The target was endoribonuclease L-PSP, with the sequence: MKKISRNNPESMPKPVGNYSHITRVPKGAGLIVTSGQVGTDMNGEVPEQLNDQVANTFANMKKLLESEGLSHDSVIKVNIWATEEIDWDYFYTKWDEWFQGEYPSMTIAYISALGLPELKIEIELWCAEIE

The starting antibody Fv, numbered sequentially along each chain, was: VH: QVQLVQSGAEVKKPGASVKVSCKASGYIFKAHWLNWVRQAPGQGLEWMGDISPSQGNKQYDKKFQGRVTMTRDTSISTAYMELSRLRSDDTAVYYCAREVVRMYYRQGFDVWGQGTTVTVSS VL: DIQMTQSPSFLSASVGDRVTITCRASQGISNNLAWYQQKPEKAPKRLIYAKFKDKSGVPSRFSGSGSGTEFTLTISSLQPEDFATYYCQQYYTNFLTFGQGTKLEIK

Predicted complex (target, then binder):
Amino acid sequence: MKKISRNNPESMPKPVGNYSHITRVPKGAGLIVTSGQVGTDMNGEVPEQLNDQVANTFANMKKLLESEGLSHDSVIKVNIWATEEIDWDYFYTKWDEWFQGEYPSMTIAYISALGLPELKIEIELWCAEIE
Amino acid sequence: QVQLVQSGAEVKKPGASVKVSCKASGYIFKAHWLNWVRQAPGQGLEWMGDISPSQGNKQYDKKFQGRVTMTRDTSISTAYMELSRLRSDDTAVYYCAREVVRMYYRQGFDVWGQGTTVTVSS
Amino acid sequence: DIQMTQSPSFLSASVGDRVTITCRASQGISNNLAWYQQKPEKAPKRLIYAKFKDKSGVPSRFSGSGSGTEFTLTISSLQPEDFATYYCQQYYTNFLTFGQGTKLEIK
Repeated sequence: MKKISRNNPESMPKPVGNYSHITRVPKGAGLIVTSGQVGTDMNGEVPEQLNDQVANTFANMKKLLESEGLSHDSVIKVNIWATEEIDWDYFYTKWDEWFQGEYPSMTIAYISALGLPELKIEIELWCAEIE
Repeated sequence: QVQLVQSGAEVKKPGASVKVSCKASGYIFKAHWLNWVRQAPGQGLEWMGDISPSQGNKQYDKKFQGRVTMTRDTSISTAYMELSRLRSDDTAVYYCAREVVRMYYRQGFDVWGQGTTVTVSS
Repeated sequence: DIQMTQSPSFLSASVGDRVTITCRASQGISNNLAWYQQKPEKAPKRLIYAKFKDKSGVPSRFSGSGSGTEFTLTISSLQPEDFATYYCQQYYTNFLTFGQGTKLEIK
């Protein structure tokens, strides 16, 4: 059975966090991509603090994947944009809890602004579905 | 609570091999790298290498390259260090230690095993 | 490999003294340095990493300073339980190294 594989080649420097240098998707897998998820709650409100937006964003991503019958092991790439410095200890509590040691590839960029001024973080997921 | 519990003391003859285990509990085993450090009697700490439990990737200090093998079994949250072709100067206490790595912020070894004494004698 | 050199290798001091231990790196390591305390027959215990105290209840008398190539561990008022061996460790590269240790004994 073909599987999504995740590698940190020994020829490369050790990753500076919990992510994979390379994620390989087998031929014929379905591709599912999300719009960027943000820290809105069910009332459409955005918390002021970055860490509260992080928590809401992870919750929203989990709900979104569940609606498609996907889970954390379907995720191949995570793109993160933030307007403030991430509290990596807090962020990684959510990240490690979700991925349970099976980490996707990841990119983080700090930018001047997101689509609305109150947004401090936005996260996009790329997923693969194996038949 | 976070713990690393190592296997018991070993006495070996020169030329033999030893395999030390390090069982983790109280945290997500795959989320943290594990390091092996030894300490000869009356001497300082010597880093031997590390292993990523998630991927099984490993790095060894040049001094041990070719004699050390680090492995893990994620189903029982256990890491192993095997040292072959033992010599009398391999007599030491062998520690496993958990490494905490955060993006752009490293933290060293926050949790250590209790140590495993390996004695190599004729 | 980055060589870490501690000074002094041996230190004799009295309860209440201010003690300073220095660690020098053979190249710049930014603030990627940890300090460990080890008592006889025990595993090392992390005291400080990147100038922060470990959250396991390290006393306020312990502090770390420095960056680049020179780092200092200070014990502001020595207590009986502080007599131990102290190690620095760089974690700047993938190949980690320890200083040779500083044994702190009661005078």

All structures and binding changes described here were computed with a model, and none was measured.

Trial 1 made the substitution heavy R102K in CDR-H3, where the arginine lay against the target's Trp88 and Tyr92 and formed a salt bridge with its Asp89. The variant was predicted to bind about as well as the start, which remained the working design. Lysine gave up the aromatic contacts but kept the salt bridge, suggesting that the positive charge mattered more than the shape of the side chain.

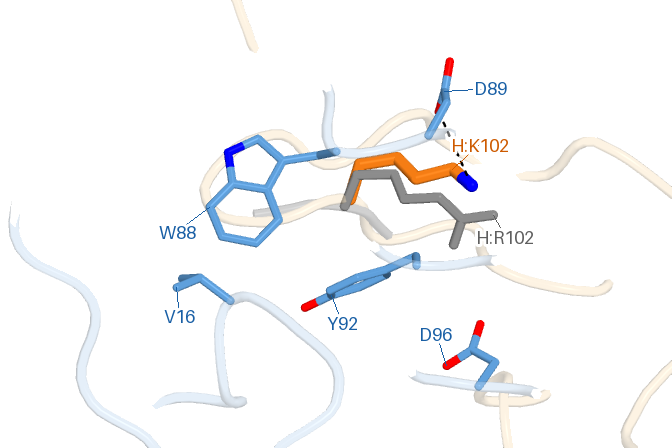
Heavy R102K is shown with the old side chain in gray, the new one in orange, and target residues including Trp88, Asp89 and Tyr92 in blue. Here and below, any dashes link polar atoms that lie close in one sampled model; the text follows the consensus of the predictions, so the two can differ.

Trial 2, heavy Y104D, replaced a CDR-H3 tyrosine that only grazed the target's Val16, Trp88 and Ile108. Predicted binding hardly moved, and the tyrosine stayed. The aspartate touched target Trp88 but sat near the like charge of target Glu85, while heavy Val101 shifted from target Val16 to Gly17. Small gains and losses may have cancelled.

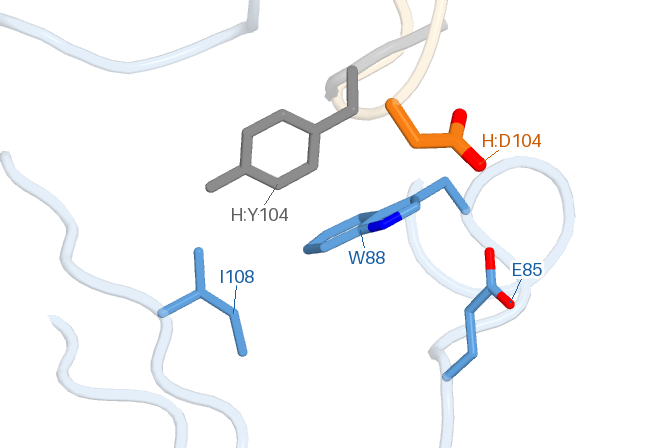
Heavy Y104D is shown beside target Glu85, Trp88 and Ile108.

In trial 3, heavy S54M changed a CDR-H2 serine that hydrogen-bonded to the backbone of target Gly101. This variant was predicted to bind much as before and was not kept. Methionine rested against target Gly101 and Glu102, so nonpolar contact with this loop probably made up for the lost hydrogen bond.

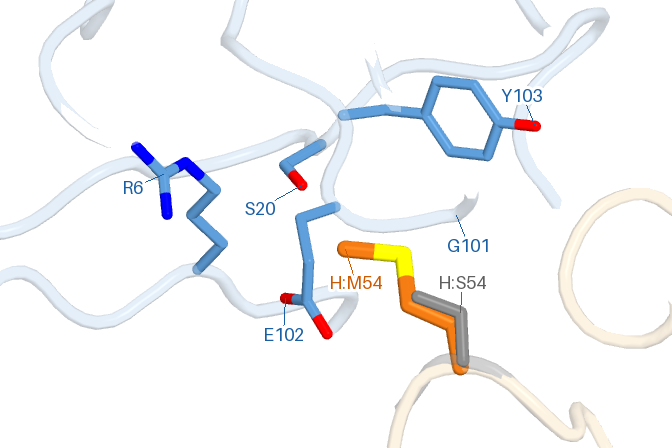
Heavy S54M appears with target Gly101, Glu102 and Tyr103.

Trial 4 tested heavy A31F in CDR-H1. The alanine sat against Asp96 on a target helix, and its backbone hydrogen-bonded to target Asn18. With phenylalanine, the antibody was predicted to bind far worse, and alanine was retained. The model could not place the variant reliably, so its contacts were unknown. A plausible explanation is that the ring was too large for a space that suited a methyl group.

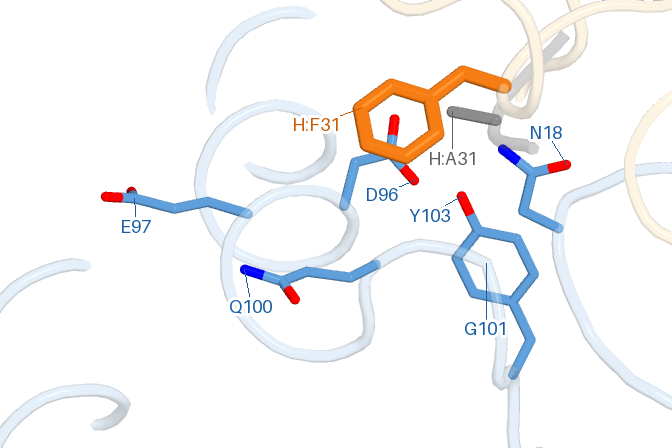
Heavy A31F is shown near target Asn18, Asp96 and Gln100.

Trial 5 introduced heavy Q59L at a CDR-H2 glutamine that made only glancing contact with target Lys14. The prediction was essentially unchanged, and the substitution was set aside. Leucine found no lasting partner on the target, although heavy Tyr104 gained contact with target Trp88. Position 59 seemed to contribute little with either side chain.

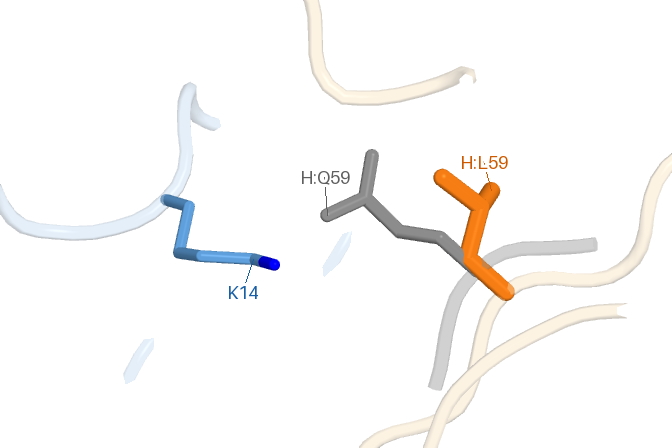
Heavy Q59L is drawn with target Lys14.

Trial 6, heavy M103L, altered a CDR-H3 methionine that nestled against the target's Tyr19, Trp88 and Met106. The leucine variant was predicted to bind about equally well, so methionine stayed. Leucine touched target Val16, Trp88 and Tyr92, and heavy Tyr104 again reached Trp88. This hydrophobic patch apparently accepted either of two similarly sized nonpolar residues.

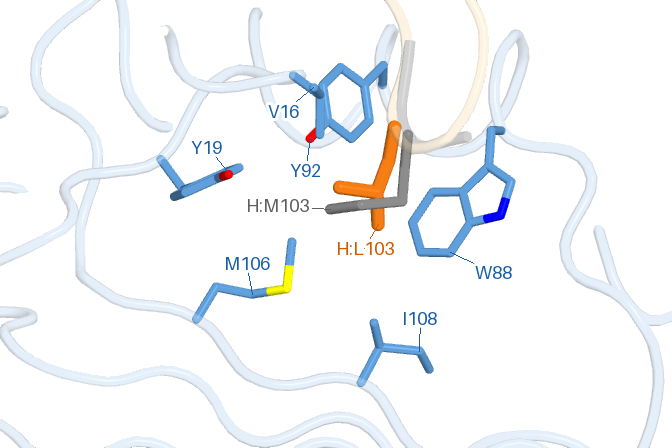
Heavy M103L is shown among target Val16, Tyr19, Trp88, Tyr92 and Met106.

In trial 7, heavy R106S replaced a CDR-H3 arginine that had no persistent contact with the target. The variant was predicted to bind better and became the working design. Serine had no regular partner either, but heavy Gln55 gained packing and a hydrogen bond with target Asn8, and heavy Met103 reached target Ile108. Removing a long, positively charged side chain may have eased repulsion or let the loops settle closer to the target.

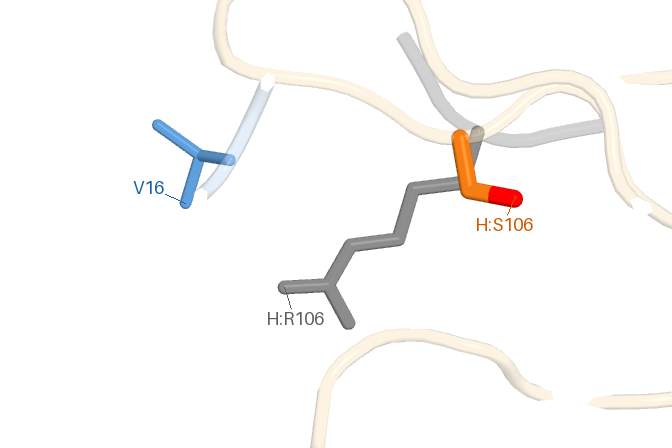
Heavy R106S appears with target Val16.

Trial 8 made heavy R102F, removing the arginine that paired with target Asp89 and leaned on target Trp88 and Tyr92. The result was predicted to bind worse than the working design and was dropped. Phenylalanine touched Trp88 and Asp89 but could not form a salt bridge. Heavy Gln107 also lost its hydrogen bond to Asp89, and heavy Met103 its contact with target Ile108. Since lysine had been tolerated here, the missing charge was the likely cause.

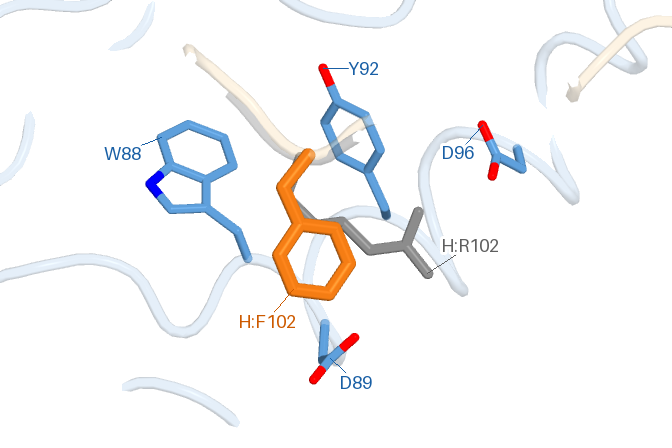
Heavy R102F is shown beside target Trp88, Asp89 and Tyr92.

Trial 9 tested heavy Q55A in CDR-H2. In the working design, the glutamine lay along the target's Asn7 and Asn8 and hydrogen-bonded to its Ser20 and to both the backbone and side chain of Asn8. Predicted binding worsened, and glutamine was kept. Alanine held no stable contact, presumably because it lacked both the reach and the amide group, which can donate and accept hydrogen bonds.

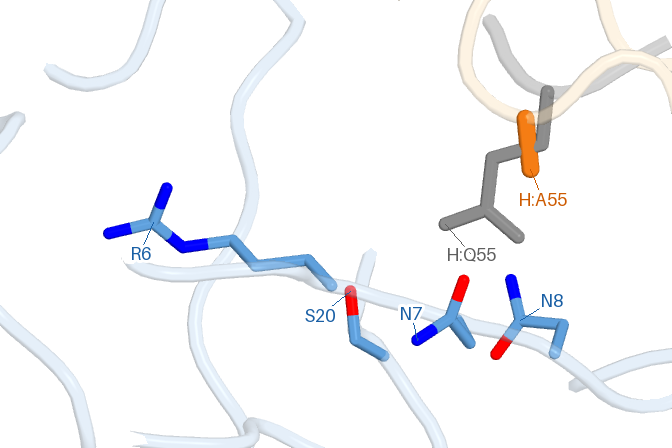
Heavy Q55A is drawn with target Arg6, Asn7, Asn8 and Ser20.

In trial 10, heavy M103P replaced the methionine, which by then touched target Tyr19, Trp88, Tyr92, Met106 and Ile108. The proline variant was predicted to bind better, and the substitution was carried forward. Of those partners, proline kept only Trp88 and Tyr92. Heavy Gln55 gained a hydrogen bond to the backbone of target Arg6, while the backbone hydrogen bond between heavy Tyr104 and target Val16 disappeared, as did the bond from heavy Gln107 to target Asp89. These contacts did not explain the gain. Because proline restricts the backbone, it may have held CDR-H3 in a favorable shape.

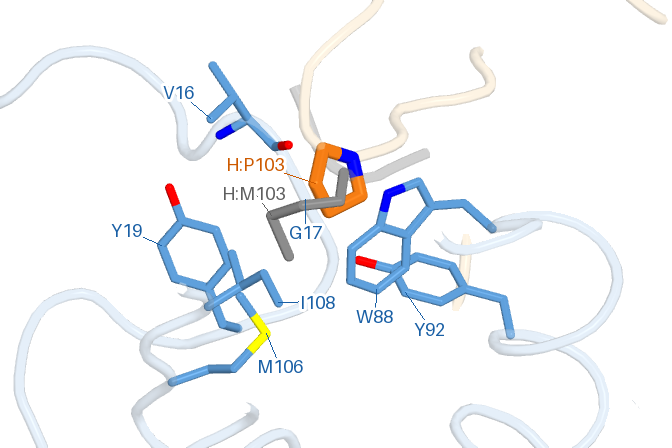
Heavy M103P is shown among target Tyr19, Trp88, Tyr92, Met106 and Ile108.

Trial 11 introduced light N94D in CDR-L3, where the asparagine rested against target Lys14 and hydrogen-bonded to its backbone. With aspartate, the antibody was predicted to bind better, and this variant became the working design. The contacts were the same as before. Aspartate has nearly the shape of asparagine but is negatively charged, so attraction to the lysine was a reasonable explanation, although no new salt bridge appeared.

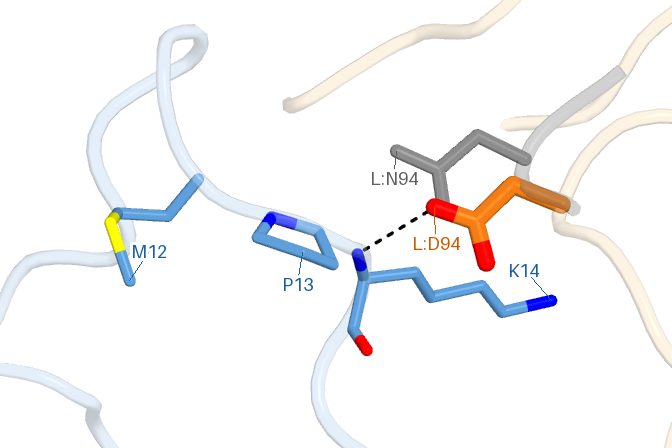
Light N94D appears beside target Met12, Pro13 and Lys14.

Trial 12, heavy D50Y, changed a CDR-H2 aspartate that formed a salt bridge with target Lys14. The variant was predicted to bind worse and was not adopted. Tyrosine lay against the lysine, and heavy Trp33 gained contact with target Pro15, but this packing apparently did not repay the loss of the charge pair.

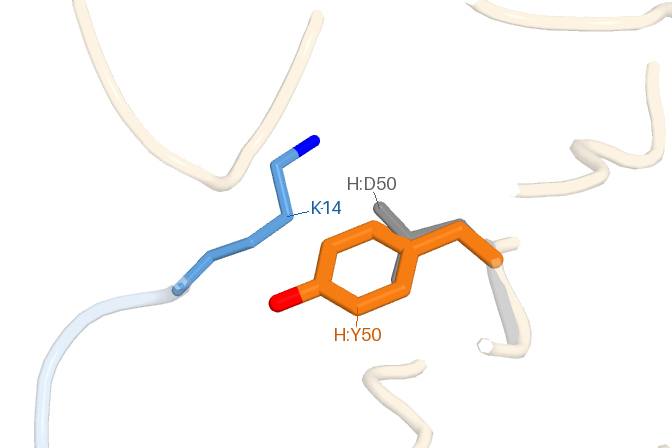
Heavy D50Y is shown with target Lys14.

In trial 13, heavy S106R put arginine back in place of the serine, which had no consistent target contact. This design was predicted to bind far worse, so serine remained. The arginine now lay close to the positive charge of target Lys14. Repulsion between them would agree with trial 7, and the larger effect here suggested that the cost of a residue can depend on the substitutions around it.

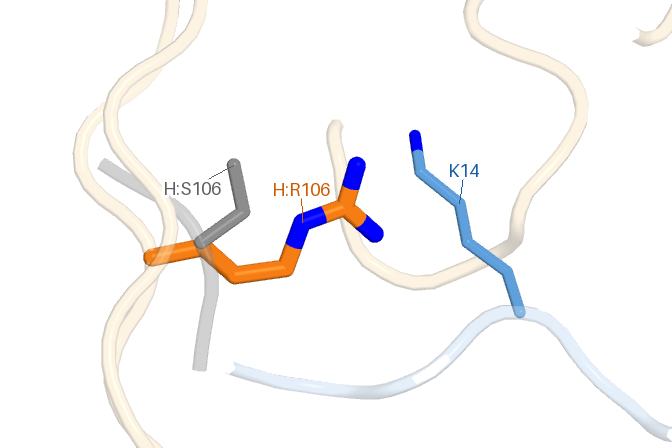
Heavy S106R is drawn with target Lys14.

Trial 14 tested heavy D50W, again replacing the aspartate paired with target Lys14. Binding was predicted to be worse, and the working design kept its aspartate. Like tyrosine, tryptophan leaned on the lysine while heavy Trp33 picked up target Pro15. The matching results for the two aromatic residues supported the inference that this position was valuable for its negative charge.

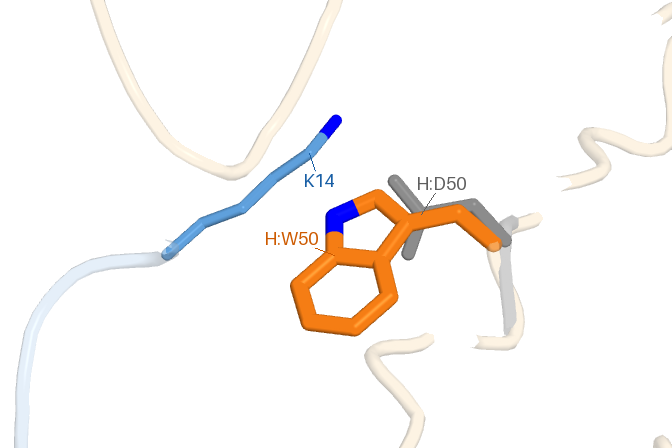
Heavy D50W appears with target Lys14.

Trial 15 made heavy P103W. The proline sat against target Trp88 and Tyr92, and in the working design its backbone hydrogen-bonded to Trp88. The tryptophan variant was predicted to bind far worse and was discarded. The new residue spread across target Val16, Tyr19, Trp88, Tyr92 and Met106 and hydrogen-bonded to Tyr92, while heavy Tyr104 moved from Val16 to Trp88. The broad contact did not account for the result. Losing proline's rigidity, together with fitting in a side chain bulkier than methionine or leucine, may have distorted the loop.

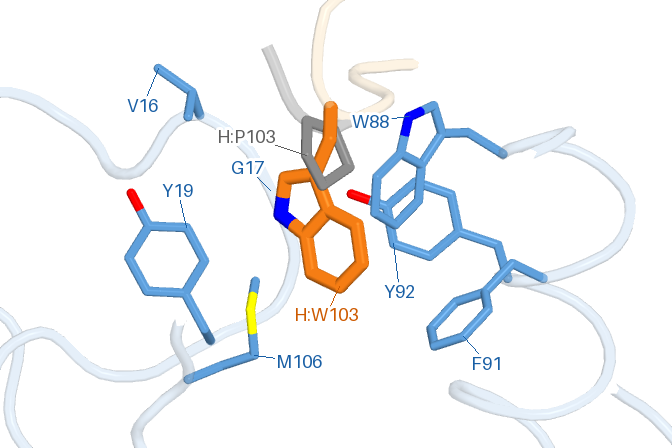
Heavy P103W is shown among target Val16, Tyr19, Trp88, Tyr92 and Met106.

The best design of the series combined heavy M103P/R106S with light N94D. It was predicted to bind far better than the start, with moderate confidence in the modelled interface. Its sequence was: VH: QVQLVQSGAEVKKPGASVKVSCKASGYIFKAHWLNWVRQAPGQGLEWMGDISPSQGNKQYDKKFQGRVTMTRDTSISTAYMELSRLRSDDTAVYYCAREVVRPYYSQGFDVWGQGTTVTVSS VL: DIQMTQSPSFLSASVGDRVTITCRASQGISNNLAWYQQKPEKAPKRLIYAKFKDKSGVPSRFSGSGSGTEFTLTISSLQPEDFATYYCQQYYTDFLTFGQGTKLEIK

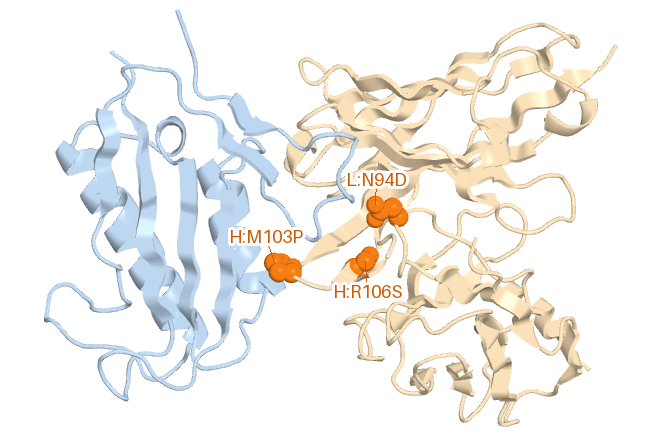
The final complex is shown with the target in pale blue, the antibody in pale orange, and the side chains that differ from the start as orange spheres.

Taken together, the predictions favored a binder that matched the target's charges locally. Around target Lys14, they favored aspartates at heavy 50 and light 94 and a small, neutral residue at heavy 106. Heavy Glu99 and Trp33 also engaged that lysine, although neither was varied. Opposite target Asp89, the preference was for a positive charge at heavy 102, from either arginine or lysine.

Elsewhere, the predictions favored proline at heavy 103 against target Trp88 and Tyr92, a hydrogen-bonding glutamine at heavy 55 beside target Asn8 and Ser20, and a small alanine at heavy 31 against target Asp96. Heavy 54, 59 and 104 each tolerated the one substitution tried. The changes to avoid, by these predictions, were large rings at heavy 31 or 103, an arginine near target Lys14, shortening heavy Gln55 to alanine, and trading the salt bridges at heavy 50 or 102 for aromatic packing.